The target was a KH domain-containing protein from an unclassified Campylobacter, possibly just one domain of it: MVKEFIFTYAKTIAANPERLEIFVEEKENNLIDIVIMATKIDAGRLIGKSGKIITAIKTIAVNHKNTQKLNYKITVKTFDE

The starting antibody Fv, numbered sequentially along each chain, was: VH: QVQLQESGPGLVAPSQSLSITCTVSGFPDGVPGLNWVRQPPGKGLEWLGMIANSEFIRYNSALKSRLSISKDNSKSQVFLKMNSLHTDDTARYYCARTEQQALAYWGQGTTLTVSS VL: DIVLTQSPASLSASVGETVTITCRASGNISFELAWYQQKQGKSPQLLVYYASNLADGVPSRFSGSGSGTQYSLKINSLQPDDFGSYYCQHGGTIPYTFGGGTKLEIK

Structure prediction before any mutation:
């Protein structure tokens, strides 16, 4: 599943992988809304310099859905907000 | 290590409002994503909602109009508010933390009785 | 919302027997099902996550299985400490939902 690949990848990047949380909602029009919750430090790691890490995560989602018409919205948020 | 403790008013009259507090310890970087679950006496578990941060809050669709969940990171607390109480809202109320896509940590729960 | 139907609603069995509790989902939940044990007067405790993974400290006589819309919790060689209520729960997508519960009584 895309969410499992994304969460596994995020855990390899995080300094505190035990603090990561993932939430998934199925929206209308085949939209899957994925939110990764992290500490402030790990949110920075997951976004990466100039957004390179979050862009890689989004690319995994796009490449994994080759036969299904699912659209993914992937967001990283912190517990402080 | 991880501890969740619910506290609430115990007894409330119908049509009044409820506020229950979940106090969280073991998380130095802010309060984690938490869920509220209730259990009427002798009955099953019902998920009420969750909060991950101030912009990510979700509710049980049947109860959404009466529920409000918020948190205060400075106090390490999460709040459940419920309006327009009925006797059917009599239940034990739990806060619980998701880990590995399951509710891995539960508080002891606090009992709310809605009665005149 | 995913509706979970547990069966049986109640069950009596003797120490040493093997029992199976089932949970049927109203839609495909792709293994994202948890099982909880709740003893009288206590909070629920996680037994199984992702359909088949035992939580830390749970005896190996518990096992979860299933796929798609049908899942089971099996308890081999029942012990007196196993009586109580059992709930399945869908935790894959919001909103989360619980099954109606199964009360297990030891004879």
């Amino acid at each position: 599943m895309v969410k499992e690949f994304i969460f596994t990848y995020a855990k390899t990047i995080a300094a505190n992988p035990e603090r990561l949380e993932i939430f998934v909602e199925e929206k209308e029009n085949n939209l899957i809304d994925i939110v990764i919750m992290a500490t402030k430090i790990d949110a920075g790691r997951l976004i990466g310099k100039s957004g390179k890490i979050i862009t890689a995560i989004k690319t995994i989602a796009v490449n994994h859905k080759n036969t299904q018409k699912l659209n993914y919205k992937i967001t990283v948020k912190t517990f402080d907000e | 290590q991880v501890q969740l403790q619910e506290s609430g008013p115990g007894l409330v009259a119908p049509s009044q409002s409820l506020s229950i507090t979940c106090t969280v310890s073991g998380f130095p970087d802010g309060v984690p994503g938490l869920n509220w679950v209730r259990q009427p006496p002798g009955k099953g578990l019902e998920w009420l909602g969750m909060i991950a941060n101030s912009e990510f809050i979700r509710y049980n669709s049947a109860l959404k109009s009466r529920l409000s969940i918020s948190k205060d990171n400075s106090k390490s607390q999460v709040f459940l508010k419920m309006n327009s109480l009925h006797t059917d809202d009599t239940a034990r109320y739990y806060c619980a933390r998701t880990e590995q896509q399951a509710l891995a940590y539960w508080g002891q729960g606090t009992t709310l009785t809605v009665s005149s | 919302d995913i509706v979970l139907t547990q069966s049986p609603a109640s069950l009596s069995a003797s120490v040493g027997e093997t029992v199976t509790i089932t949970c049927r989902a109203s839609g495909n939940i792709s293994f994202e099902l948890a099982w909880y044990q709740q003893k009288q007067g206590k909070s629920p405790q996680l037994l199984v996550y992702y359909a088949s993974n035992l939580a830390d400290g749970v005896p190996s006589r518990f096992s979860g299985s299933g796929s798609g819309t049908q899942y089971s919790l099996k308890i081999n060689s029942l012990q007196p400490d196993d009586f109580g209520s059992y709930y399945c729960q869908h935790g894959g997508t919001i909103p989360y939902t619980f099954g109606g519960g199964t009360k297990l009584e030891i004879k």

All structures and outcomes here were computed with a structural model, so they are plausible predictions that no measurement has confirmed.

The first candidate, heavy-chain R58L in CDR-H2, was less likely to bind, by the model. The arginine had lain against target E25 and formed a salt bridge with it, despite the like charge of target K27 nearby. Leucine settled against target F23 instead, and the pose shifted, with heavy-chain F27 leaving target R19 and CDR-H2 picking up hydrogen bonds to target E21. A hydrophobic contact seemed a poor exchange for the charge pair.

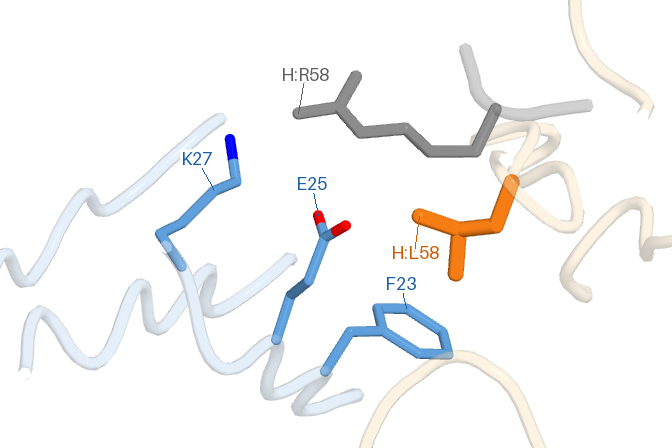
Heavy-chain R58L near target F23, E25 and K27, with the old side chain in gray, the new one in orange and target residues in blue. Each close-up shows one of several predicted models, with close polar atoms joined by dashes; a bond that most other predictions lack is treated as absent in the text.

Pairing heavy-chain A52Q with light-chain Y96D was predicted to be strongly deleterious. The small CDR-H2 alanine had fitted against target F23 and M37, while the CDR-L3 tyrosine had just grazed F23. With both replaced, the model could not place the antibody reliably. Glutamine may have crowded the hydrophobic patch, or aspartate may have put an unwelcome charge beside it, but the two effects could not be separated.

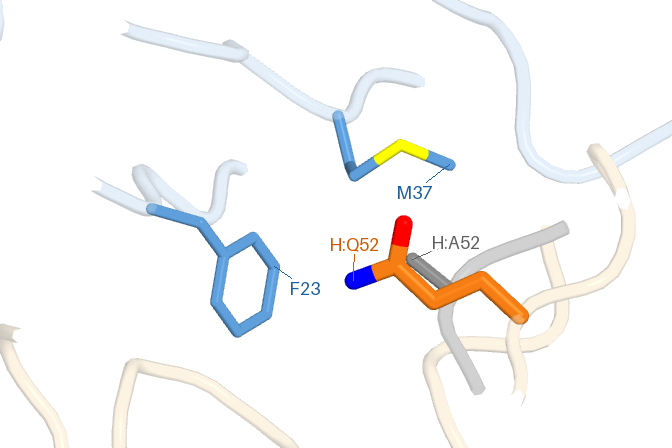
Heavy-chain A52Q beside target F23 and M37.

With light-chain E32R in CDR-L1, the modelled interface deteriorated sharply. The glutamate had formed a salt bridge with target K3, and no dependable pose emerged once its charge was reversed. Arginine presumably turned an attraction to that lysine into a repulsion.

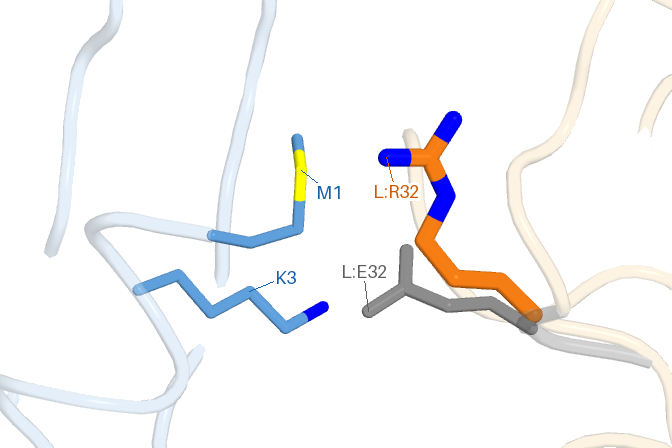
Light-chain E32R laid onto the parent pose, with target M1 and K3.

Heavy-chain N53K, in CDR-H2, was expected to reduce affinity greatly. Asparagine had nestled against target M37 and E81 while hydrogen-bonding to the backbone of target T78. The lysine variant had no trustworthy placement to inspect, but a long, charged side chain probably could not reproduce the close fit of a short amide.

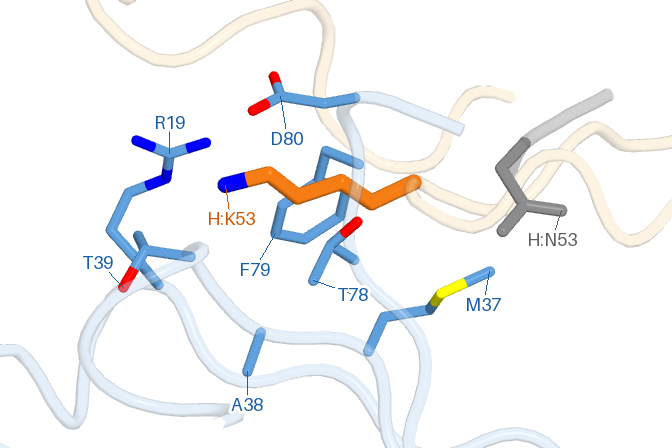
Heavy-chain N53K laid onto the parent pose, among target residues including M37, T78 and F79.

The next candidate combined heavy-chain G33Y in CDR-H1 with heavy-chain R97N in CDR-H3, and the pair was expected to hurt. Both original residues had engaged target E21, the glycine through a backbone hydrogen bond and the arginine through a salt bridge. Tyrosine now leaned on target F23, while asparagine found no lasting partner. The antibody moved, giving heavy-chain S54 new contacts but breaking the bond from heavy-chain N53 to the target T78 backbone. Either swap could have driven that rearrangement.

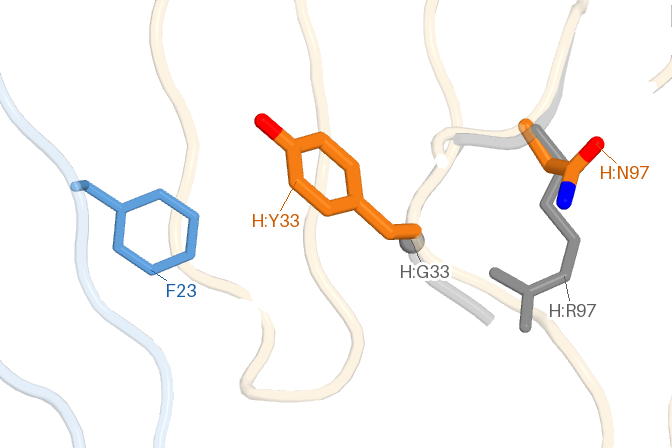
Heavy-chain G33Y and R97N with target F23, the old binder laid onto the new pose.

Heavy-chain Q101E in CDR-H3 was predicted to be deleterious. Glutamine had rested against target K3 and hydrogen-bonded to it, and glutamate converted this into a salt bridge. That looked attractive locally, but the pose shifted, and heavy-chain F27, G33 and A52 lost their respective contacts with target R19, E21 and M37. The new charge pair apparently did not repay those losses.

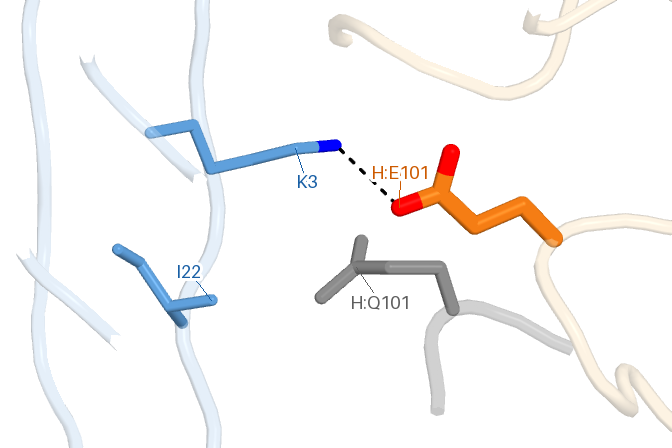
Heavy-chain Q101E alongside target K3 and I22.

The CDR-H2 swap heavy-chain F56N made the antibody far less likely to bind, by the model. The phenyl ring had covered target F23, V35 and M37, a hydrophobic patch on the target's strands. Asparagine was probably too small and polar to bury that surface, and the prediction no longer settled on a credible complex.

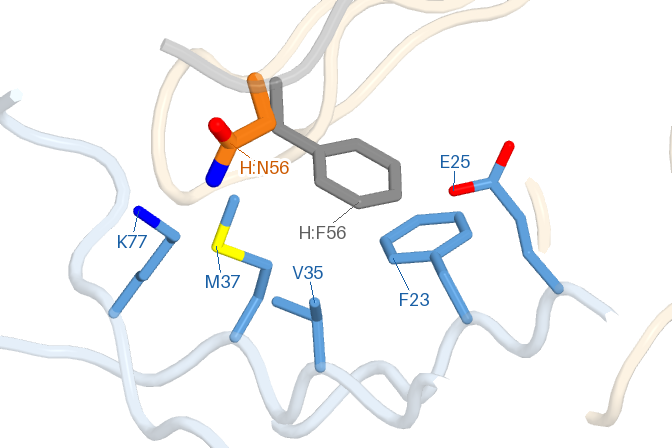
Heavy-chain F56N laid onto the parent pose, facing target F23, E25, V35, M37 and K77.

Elsewhere in that loop, heavy-chain N53I was expected to reduce affinity. Isoleucine lay against target F79, giving up the asparagine's contacts with target M37 and E81 and its hydrogen bond to the T78 backbone. As the pose moved, heavy-chain framework residue K71 also let go of the target F79 backbone. Taken with the lysine result, this suggested that the position suited a compact polar group able to bond to exposed main chain.

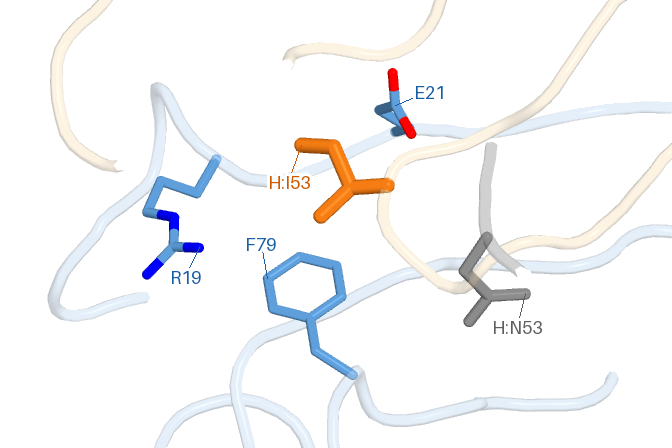
Heavy-chain N53I with target R19, E21 and F79, the old binder laid onto the new pose.

When heavy-chain M50F was introduced in CDR-H2, the modelled interface deteriorated. Both side chains pressed against target F23, but the backbone hydrogen bond from heavy-chain G33 to target E21 disappeared. The contacts explained little beyond that, although a rigid ring may have fitted less comfortably than flexible methionine.

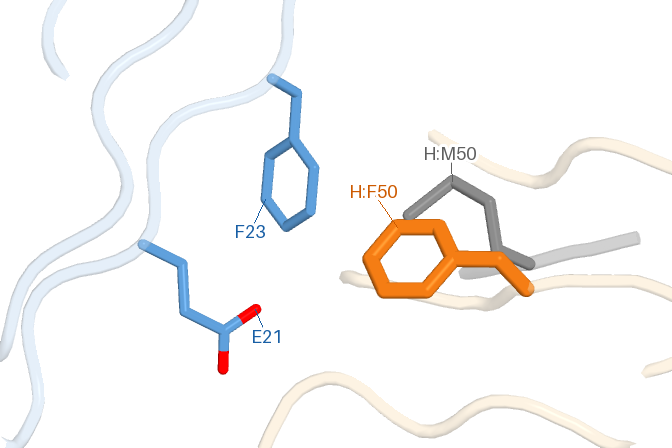
Heavy-chain M50F next to target E21 and F23.

Light-chain Y96K in CDR-L3 was expected to hurt badly. The tyrosine had made only glancing contact with target F23, yet with lysine there the model found no convincing binding mode. Both candidates that put a charge at this position had fared very poorly, so the ring may have sheltered the hydrophobic patch or supported the neighbouring loops.

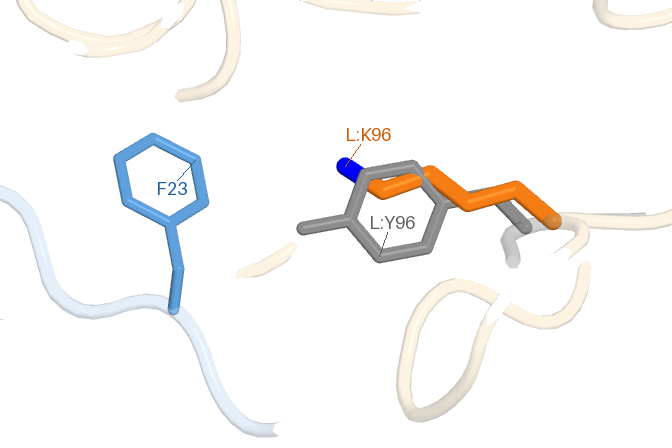
Light-chain Y96K laid onto the parent pose, beside target F23.

Heavy-chain P32Y in CDR-H1 was predicted to be beneficial, and this candidate replaced the starting design as the parent sequence. Proline had only brushed target E21 and F79, and tyrosine did no more than brush F79. The gains lay elsewhere, as heavy-chain V31 and A52 closed onto target F79 and heavy-chain T98 met target E21. Replacing proline may have let the loop settle differently. This apparently outweighed losing the heavy-chain K71 hydrogen bond to the F79 backbone and the heavy-chain R97 salt bridge to E21.

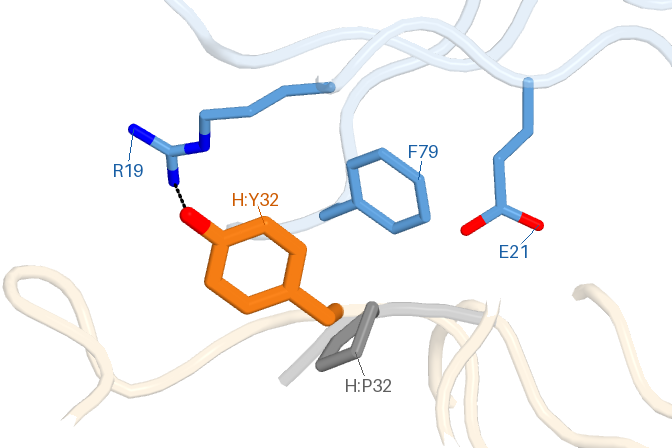
Heavy-chain P32Y with target R19, E21 and F79.

On that background, heavy-chain F56I together with light-chain E32Q was expected to reduce affinity severely. The phenylalanine had spanned target F23, V35 and M37, and the glutamate had paired with target K3. The double variant could not be positioned with any certainty. Both swaps looked fairly conservative, but one removed the broad aromatic face and the other the charge, and either loss might have been decisive.

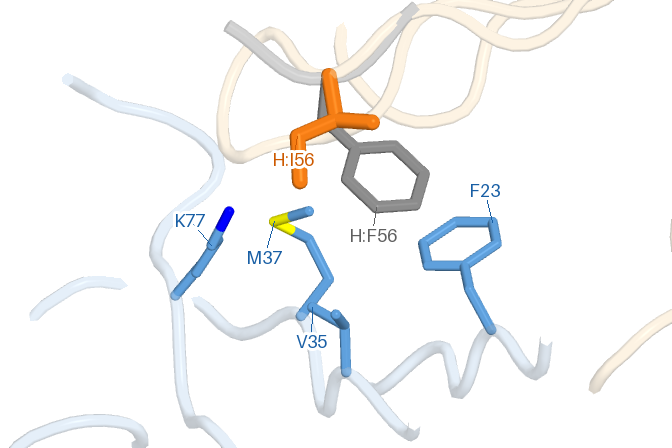
Heavy-chain F56I laid onto the parent pose, against target F23, V35, M37 and K77.

A candidate carrying heavy-chain R97W and light-chain F31Y was much less likely to bind, by the model. In the parent sequence, the CDR-H3 arginine sat near the like charge of target R19, and the CDR-L1 phenylalanine scarcely reached target E4. Neither contact explained why the placement became unreliable. Bulky tryptophan might have disturbed the base of CDR-H3, although the added light-chain hydroxyl could not be ruled out.

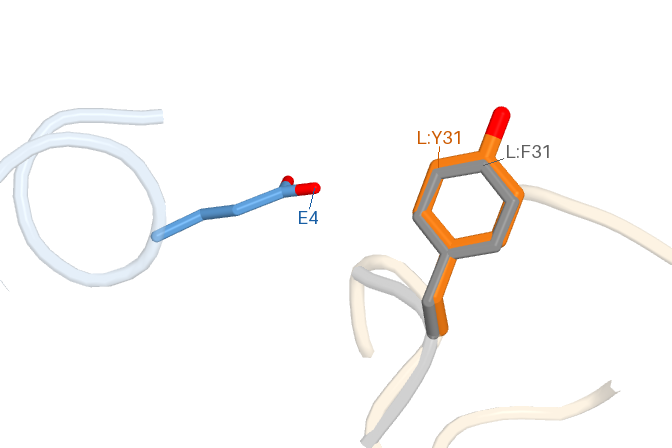
Light-chain F31Y laid onto the parent pose, near target E4.

With heavy-chain G33V in CDR-H1, the modelled interface improved, and the swap joined P32Y in the parent sequence. Glycine by then only skimmed target E21 and F79, whereas valine packed against both target F23 and F79. Heavy-chain Q100 and Q101 gained backbone hydrogen bonds to target E21 and light-chain S30 reached target E4, though heavy-chain A52 left F79. A compact hydrophobic group seemed to suit the space by the two rings. The earlier tyrosine had reached only F23, but it came with a second swap and a different parent sequence, so the comparison was imperfect.

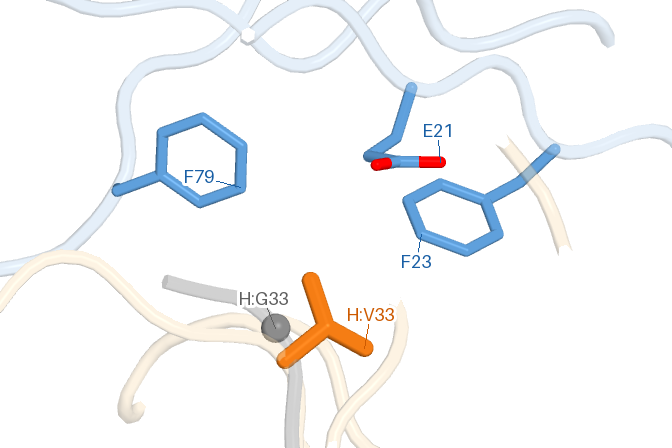
Heavy-chain G33V with target E21, F23 and F79.

Heavy-chain V31G and light-chain G92R together were expected to enhance affinity, and both were carried forward. In CDR-H1, valine's contact with target F79 gave way to a hydrogen bond from the glycine backbone to target R19. In CDR-L3, arginine kept the existing backbone hydrogen bond to target K3 and added a salt bridge with target E4. Heavy-chain N53 also gained a bond to the target F79 backbone, and the heavy-chain E55 backbone gained one to target K77. Glycine's flexibility and the new charge pair were both plausible contributors, but neither swap was tested alone.

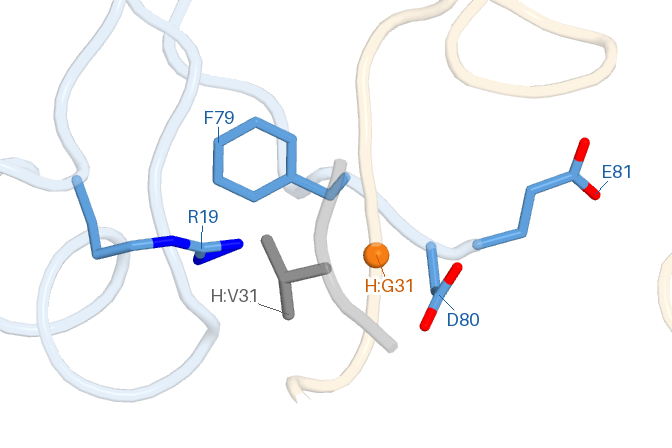
Heavy-chain V31G with target R19, F79, D80 and E81.

Light-chain S30N in CDR-L1 was predicted to be neutral, leaving the parent sequence unchanged. Serine already hydrogen-bonded to target E4, and asparagine preserved that bond with some added packing. Meanwhile, heavy-chain D29 lost its salt bridge to target R19, which may have offset any local gain.

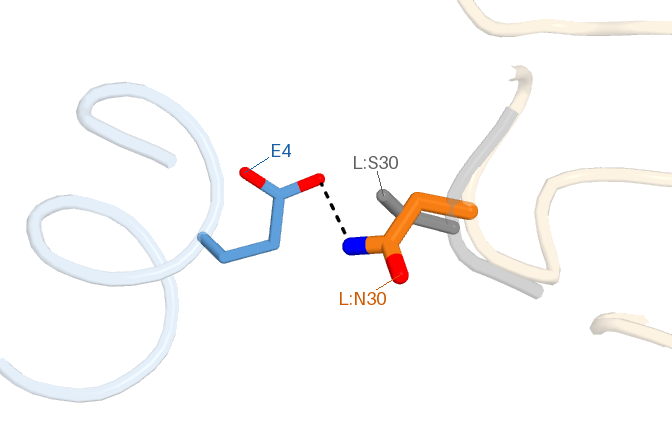
Light-chain S30N beside target E4.

Heavy-chain T98L in CDR-H3 was expected to make little difference and was not kept. Threonine had rested against target E21, and leucine maintained that contact while extending to target F23. The extra reach brought no evident benefit, perhaps because other side chains already covered that ring well.

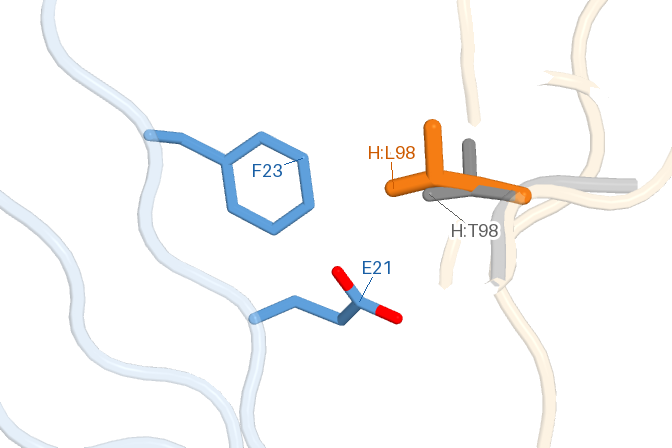
Heavy-chain T98L beside target E21 and F23.

The best design overall carried heavy-chain V31G, P32Y and G33V with light-chain G92R. By the model, it was far more likely to bind than the starting antibody, and its interface was predicted with confidence.

Its sequence was: VH: QVQLQESGPGLVAPSQSLSITCTVSGFPDGGYVLNWVRQPPGKGLEWLGMIANSEFIRYNSALKSRLSISKDNSKSQVFLKMNSLHTDDTARYYCARTEQQALAYWGQGTTLTVSS VL: DIVLTQSPASLSASVGETVTITCRASGNISFELAWYQQKQGKSPQLLVYYASNLADGVPSRFSGSGSGTQYSLKINSLQPDDFGSYYCQHGRTIPYTFGGGTKLEIK

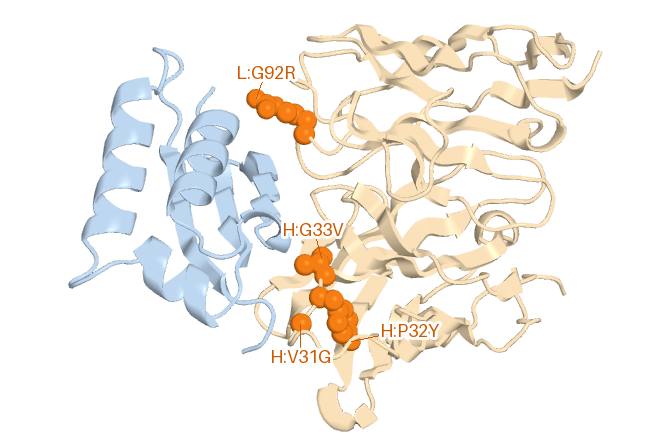
The whole final complex, with the target in pale blue, the binder in pale orange and side chains that differ from the start as orange spheres.

Taken together, the predictions favored a close hydrophobic fit over target F23, V35, M37 and F79. On the heavy chain, that meant an aromatic ring at position 56, flexible methionine at 50 and compact valine at 33, with the small alanine retained at 52. They also favored tyrosine over proline at heavy-chain 32, apparently for its effect on the loop, and asparagine at heavy-chain 53 to bond with the backbone of target T78 and F79.

Around that core, the model preferred complementary charges: heavy-chain R58 facing target E25 and D33, and light-chain E32 facing target K3. Light-chain R92 against target E4 and heavy-chain G31 against target R19 were supported only as a pair. Backbone hydrogen bonds from heavy-chain Q100 and Q101 to target E21, and from light-chain I94 to target V24, rounded out the interface. The predictions disfavored a small polar residue at heavy-chain 56, lysine or isoleucine at heavy-chain 53, a charge at light-chain 96, and disrupting the salt bridges of heavy-chain 58 or light-chain 32. Even a new salt bridge, as at heavy-chain 101, was disfavored when it came with a shifted pose and lost contacts elsewhere.